# Shaping a minibinder for a fungal ADF-H protein

The starting design is a helical, 71-residue minibinder with no reliably predicted position on its target, an ADF-H domain-containing protein from Fungi incertae sedis. Nothing here has been made or tested: structures and binding effects alike are computed.

Target sequence: MAASSVTCTIAPKVLEDVEQFRLQKPSANMQVYVAKIDRVNHTVVHDETFEDIGFDELVEELPDDAPRYVIVSYRFVHDDGRVSYPLVFVYYCPQTSAMPARMLYASTQQLFEKVAHLGKSYMLQDKTHFNKEWLESNLNKFAS

Starting binder: QGHEPMTEEEYEAILEKLAELGSPEFMEAIYKQMENNEELFEQMSPEEFLEFIEEFAALFERQQAERKKQQ

Backbone model:
């Protein structure tokens, strides 16, 4: 998708938060930073931070009917036994979201990736698929 | 699908809103947005499209105001 010239802005605090989230010493198997679009101000802002959360709990915390930008610090054990903590950007966009909201997130997603120095996003429409198998499958595609 | 044919009232509301907002710059931005997201726009009901136009206009005006500050 070509970048639109009309996007939401990214709050400076979110950029600072993501940088701190990237540089932190990992303290759990999974830590999550969630951002959302403030539709009144058309700005990407902080929503929630989870310092230690499992997939089932994260799925319960995500709204059923609104998109979110989800950044995951995930303890990943590679095939050779190495342990890393890749930062995974999940673009959560459930089909039950209002169409104007889906458009705002879609139009802003590439800008957010760029300015927050995030890697490729993985789109997720069904939050029940947000599990270990799904996440590690996507990580393995990039580990080679 | 759940989307019924557009009524004449809905169509005219859309045309009226676009005419009210329709600077050449705004219309170009709308066309680019629709081009980049054809599948989503095809799924929109007329009511959803009016809601989108209002929200997009607010975003567009905010962005224009930011550009003026940088001049």
């Amino acid at each position: 998708m070509a970048a639109s010239s009309v996007t939401c802005t990214i709050a400076p605090k979110v950029l600072e938060d993501v940088e701190q989230f990237r540089l932190q010493k990992p303290s759990a198997n999974m830590q999550v930073y969630v951002a959302k679009i403030d539709r009144v101000n058309h700005t990407v802002v902080h929503d929630e931070t989870f310092e230690d959360i499992g997939f089932d709990e994260l799925v319960e915390e995500l709204p059923d009917d609104a998109p979110r930008y989800v950044i995951v610090s995930y303890r990943f054990v590679h095939d050779d036994g190495r342990v890393s903590y890749p930062l995974v950007f999940v673009y959560y966009c459930p089909q039950t979201s209002a169409m104007p909201a889906r458009m705002l997130y879609a139009s802003t997603q590439q800008l957010f990736e760029k300015v927050a120095h995030l890697g490729k996003s993985y789109m997720l429409q069904d939050k029940t698929h947000f599990n270990k198998e799904w996440l590690e499958s996507n990580l393995n595609k990039f580990a080679s | 699908q759940g989307h019924e044919p557009m009524t004449e009232e809905e169509y005219e509301a859309i045309l009226e809103k676009l005419a009210e907002l329709g600077s050449p710059e705004f219309m170009e931005a709308i066309y680019k947005q629709m081009e980049n997201n054809e599948e989503l726009f095809e799924q929109m009901s007329p009511e959803e499209f009016l809601e989108f136009i209002e929200e997009f206009a607010a975003l567009f005006e905010r962005q224009q105001a930011e550009r003026k500050k940088q001049q």

Each mutant is built from, and compared with, the best design so far, called the baseline. Replacements are always in the binder.

## Binder helix 4 and its neighbours

Q: Would Q63N hurt the binder's grip on the target?

A: No, predicted binding holds steady. This shortens an amide side chain in helix 4, but neither version docks convincingly. The baseline stays.

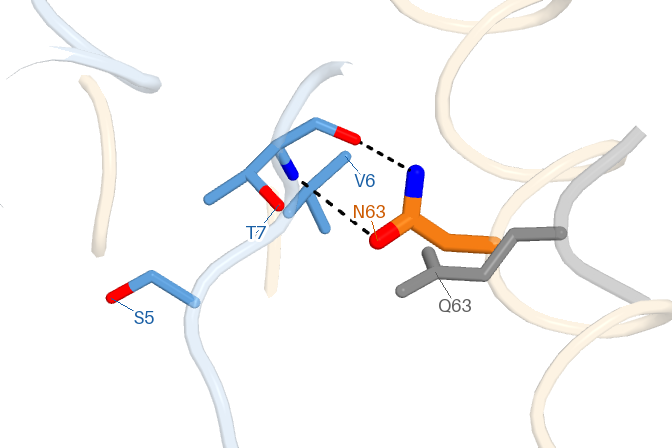
Q63N near target S5, V6 and T7, with the old side chain gray, the new one orange and target residues blue. Dashes in these pictures mark polar contacts in a single prediction; only those that persist from model to model count as bonds in the text.

Q: How does the E48K, F52Y, A58L, L59P mutant stack up against the baseline?

A: Behind it in predicted binding. All four replacements lie in helix 4, which proline could disrupt, but there are no trustworthy contacts to show the cause.

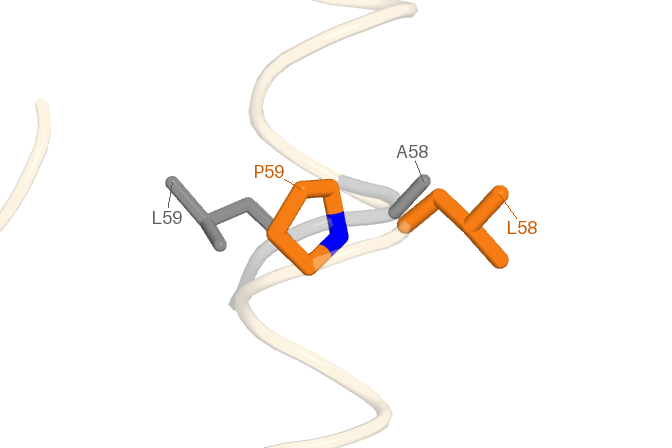
L59P and A58L, with the old binder overlaid on the new pose and no target residue near enough to draw.

Q: What is the predicted binding consequence of Q33F, M44Y, L59N and Q63L?

A: Decline. Helix 2 and a loop gain aromatic rings, while helix 4 rearranges its polar and oily groups. Docking remains uncertain, leaving the loss unexplained.

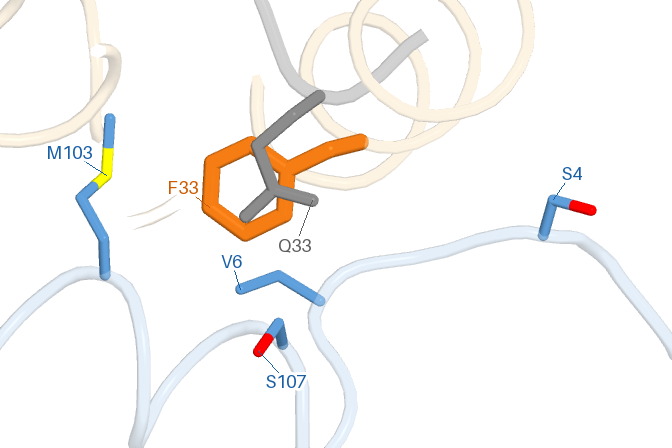
Q33F with target S4, V6, M103 and S107.

Q: In which direction does L59K push binding?

A: Downward, as modelled. Charged lysine replaces leucine in helix 4. Neither design has a dependable pose, but this lone replacement suggests that leucine suits the position better.

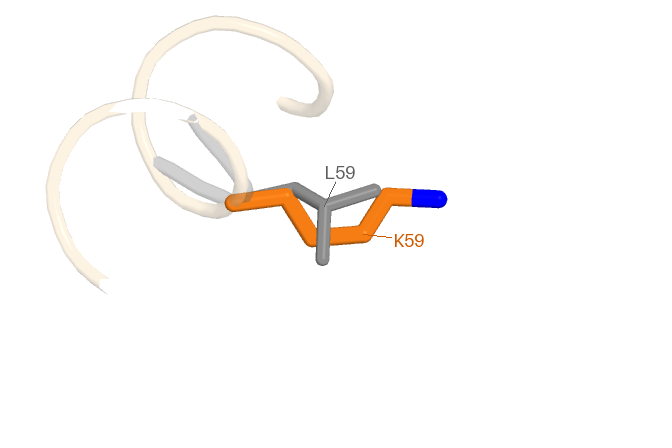
L59K, with the old binder overlaid on the new pose and no target residue within drawing range.

Q: Do K32Q, N37H, E48D and Q63N together improve binding?

A: Yes, a predicted improvement, and all four enter the baseline. The binder now has a defined placement. Its loop residue H37 rests against M103 and A106 on a target helix, and D48, in helix 4, meets target M99. N63 lies against target V6 and hydrogen-bonds to the backbone of target T7, a natural role for an amide. Q32, in helix 2, only grazes target A3. Q63N alone was neutral, and no single replacement can claim the gain.

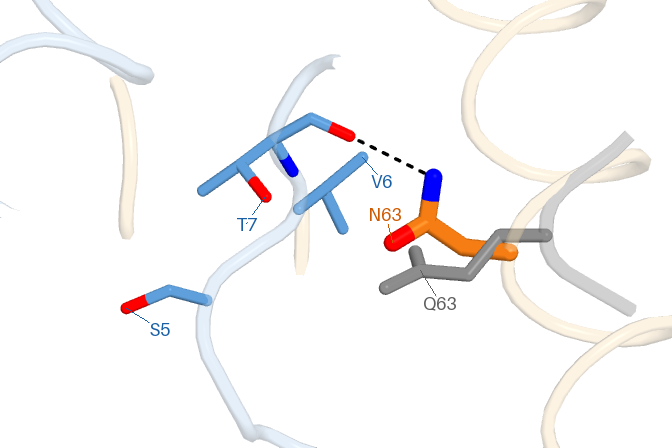
Q63N beside target S5, V6 and T7.

## Binder loop position 37 and the surrounding helices

Q: So if I introduce H37Y, does binding go down?

A: Yes, it is predicted to drop. Histidine fits against target M103 and A106, whereas tyrosine leaves the binder's placement uncertain. Its larger ring may fit poorly there.

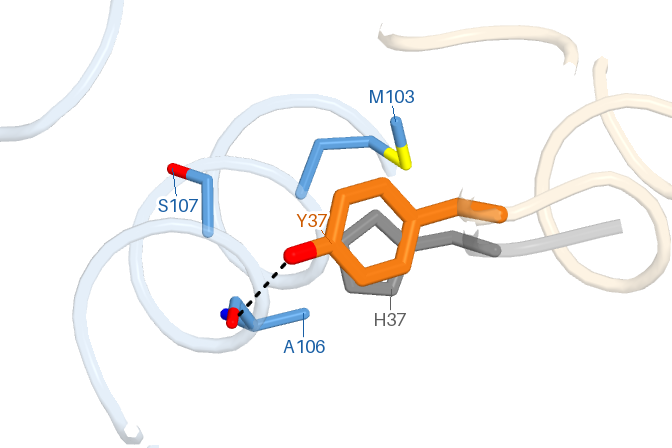
H37Y with target M103, A106 and S107.

Q: Would E25T weaken the binder's hold?

A: No, computed binding is about the same. Neither glutamate nor threonine makes lasting target contact from this helix 2 position. The baseline keeps E25.

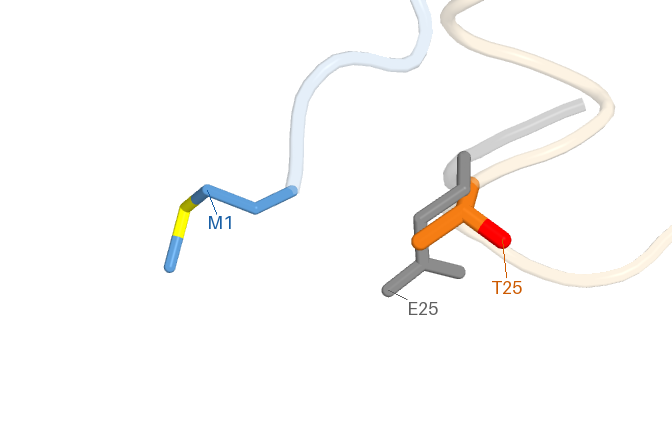
E25T with target M1.

Q: How does the E28F, H37F, L40E, F60W mutant compare with the baseline?

A: Far behind in predicted binding, with no settled pose. In the baseline, L40 in helix 3 nestles against target M99, R102 and M103, where a charge could be costly beside the oily methionines. The mutant also replaces H37, enlarges F60 beside target V6 and alters the noncontacting E28, so the cause is unresolved.

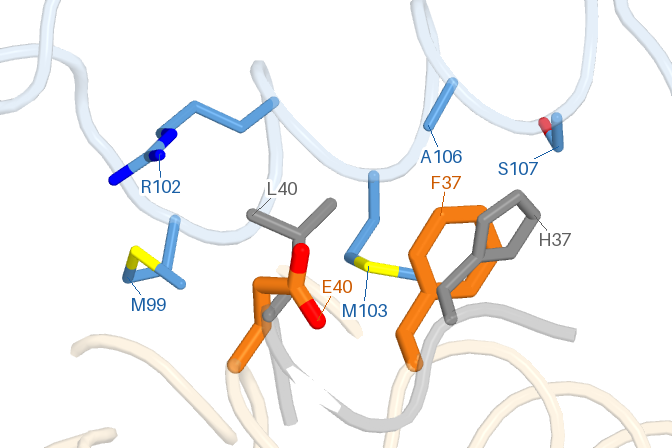
L40E and H37F, overlaid on the earlier pose, with target M99, R102, M103, A106 and S107.

Q: What is the predicted binding effect of L40V, F52A, E55L and R67A?

A: None. Position 55 gives up a salt bridge to target R39 and a hydrogen bond to target H42, while its leucine touches target M103 and L104. V40 retains only target R102, A52 still reaches target M103, and position 67 loses a faint touch on target S4.

Elsewhere, binder H37 and F41 leave target M103, but H37 hydrogen-bonds to the backbone of target A106, and binder Q33 settles against target V6 and S107. Gains may offset losses. The baseline is unchanged.

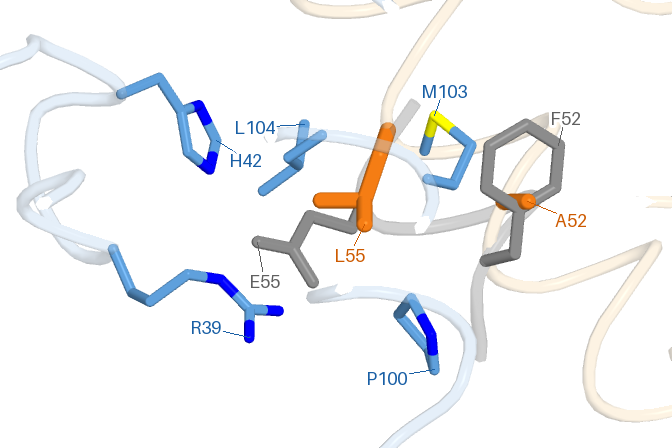
E55L and F52A with target R39, H42, P100, M103 and L104.

Q: Which way do E28L, H37I, R62L and N63E push binding?

A: Sharply downward in the prediction, and docking becomes unreliable. Leucine cannot reproduce R62's hydrogen bond to target H42, and glutamate lacks the donor group that N63 may offer the backbone of target T7. Losing H37's ring could also contribute.

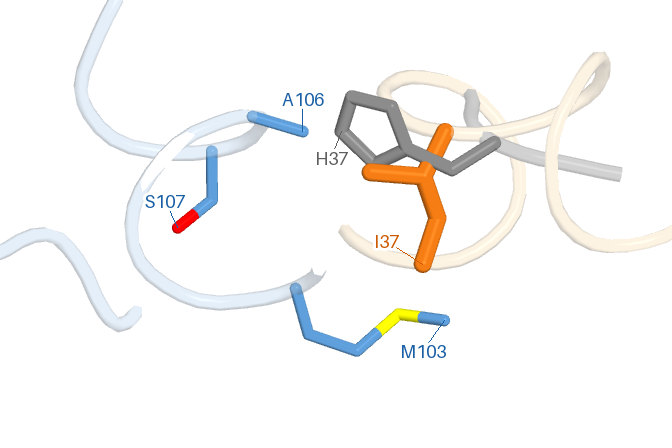
H37I with target M103, A106 and S107.

Q: Is the E25V, Q33W, E51L, F56L mutant an improvement?

A: No, a predicted regression, without a clear pose. In the baseline, Q33 hydrogen-bonds to the backbone of target V6, F56 leans on that valine, and E51 meets target P100. Bulky tryptophan or the lost phenyl ring might disturb this fit.

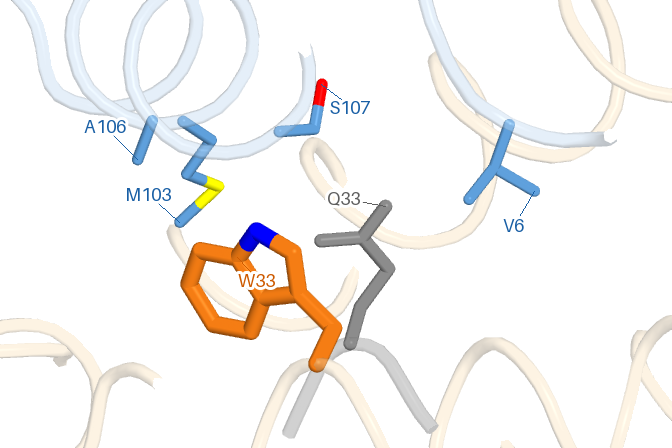
Q33W with target V6, M103, A106 and S107.

## The contact faces of binder helices 3 and 4

Q: So if I introduce E28D, Q43A, L59F and R62D, does binding go down?

A: Yes, modelled binding falls steeply, and the placement becomes doubtful. Binder L59 sits among target V6, T7, C8 and H42, where phenylalanine may be too bulky, and aspartate may be too short to replace R62's bond to target H42. Binder Q43 only brushes the target and E28 makes no stable contact, so they seem less likely causes.

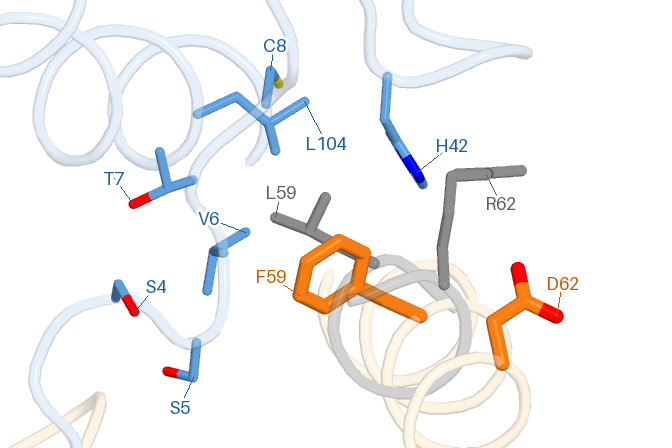
L59F and R62D with target residues including V6, T7, C8 and H42.

Q: Would L40P, F60K, N63D and R67F hurt the grip?

A: Yes, they are expected to weaken it greatly, and no convincing pose remains. Proline may distort helix 3, while positions 60 and 63 both bring charge toward hydrophobic target V6. R67 had only slight contact to lose. These effects cannot be separated.

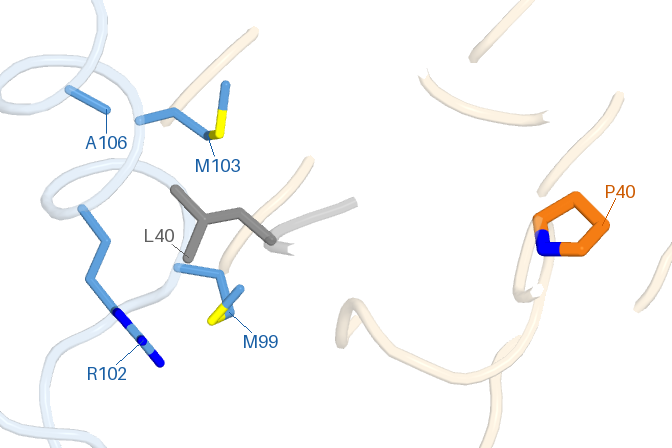
L40P, overlaid on the earlier pose, with target M99, R102, M103 and A106.

Q: How does the E25M, D48E, E51Y, E55R mutant stack up?

A: Far behind in computed binding, with uncertain docking. Arginine at 55 could repel target R39, E55's salt-bridge partner. A mutant carrying neutral leucine there held level, so reversing the charge may matter more than losing the bridge. The larger side chains at 48 and 51 could also crowd target M99 and P100.

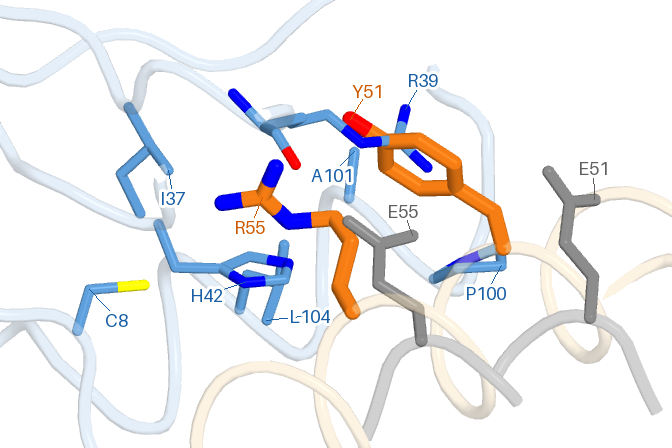
E55R and E51Y, overlaid on the earlier pose, with target residues including R39, H42, P100 and L104.

## The rim of the interface

Q: What is the predicted binding consequence of F41R?

A: Improvement. The gain is large, and R41 joins the baseline. Phenylalanine in helix 3 touched target M103, whereas arginine makes no persistent target contact and binder M34 now meets M103. Removing the ring may permit better packing, though the contacts hardly explain so large an effect.

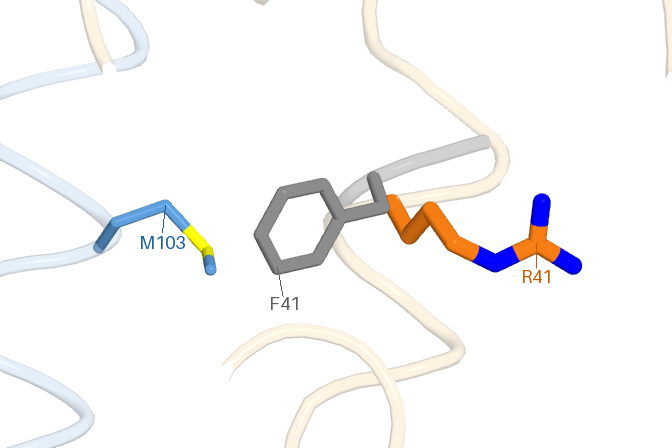
F41R with target M103.

Q: In which direction does Q43Y move binding?

A: Downward, by prediction. In this baseline, Q43 in helix 3 hydrogen-bonds to target R102, while tyrosine finds no regular partner. The flexible amide probably suits that arginine better, and Q43 stays.

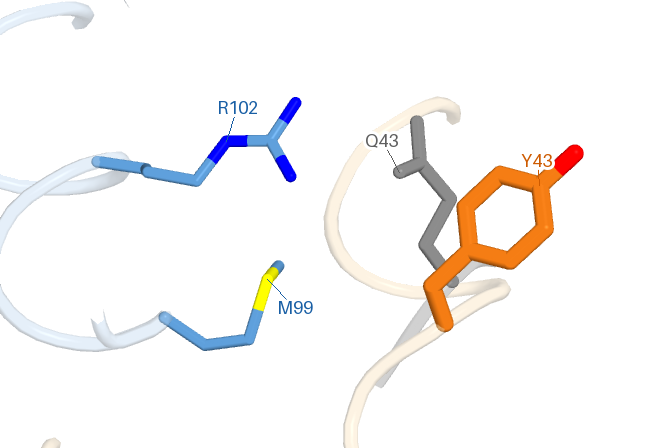
Q43Y with target M99 and R102.

Q: Do Y31R, S45T, A57K and R62K represent an improvement?

A: Yes, predicted binding improves, and all four are kept. R62 touched target N41 and hydrogen-bonded to its backbone and to target H42. K62 lies against target T9 and hydrogen-bonds to target T9, T43 and the backbones of N41 and H42. Lysine's compact charged tip may suit this cluster of oxygen atoms. Binder positions 31, 45 and 57 make no sustained target contact before or after, but could contribute indirectly.

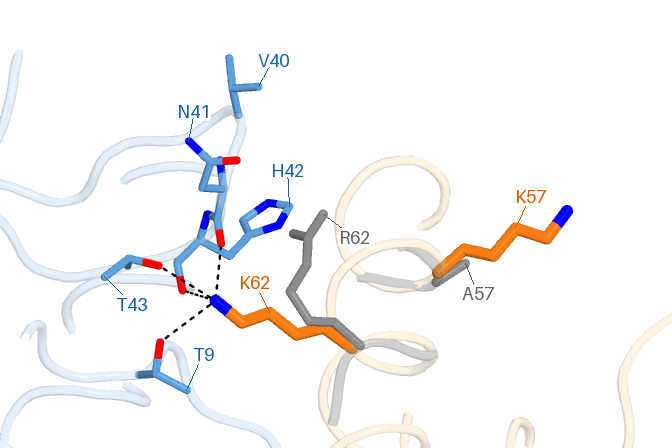
R62K and A57K with target T9, V40, N41, H42 and T43.

## What this target wants

That mutant is the best design overall, with a confidently modelled interface and far better predicted binding than the start. It carries Y31R, K32Q, N37H, F41R, S45T, E48D, A57K, R62K and Q63N.

Final binder: QGHEPMTEEEYEAILEKLAELGSPEFMEAIRQQMENHEELREQMTPEDFLEFIEEFKALFEKNQAERKKQQ

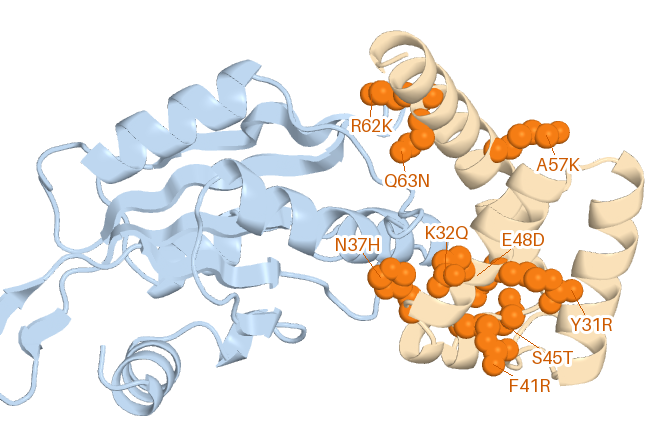
The final complex, with the target pale blue, the binder pale orange and side chains that differ from the start as orange spheres.

The predictions favor a largely hydrophobic cover over the target helix around M99, P100 and M103, supplied by binder M34, L40, M44 and F52. Histidine at 37 and a hydrogen-bonding glutamine at 43 flank it. Around target V6, they favor oily F56 and L59 beside the amide of N63. Binder E55 complements target R39, though its salt bridge appears replaceable, and K62 donates hydrogen bonds around target T9 and N41 to T43. At binder position 41, arginine is strongly preferred to phenylalanine.

Single replacements argue against tyrosine at 37 or 43 and lysine at 59. Less directly, combined mutants caution against proline in the contact helices, positive charge at 55, extra bulk at 59, and acidic side chains at 40, 62 or 63.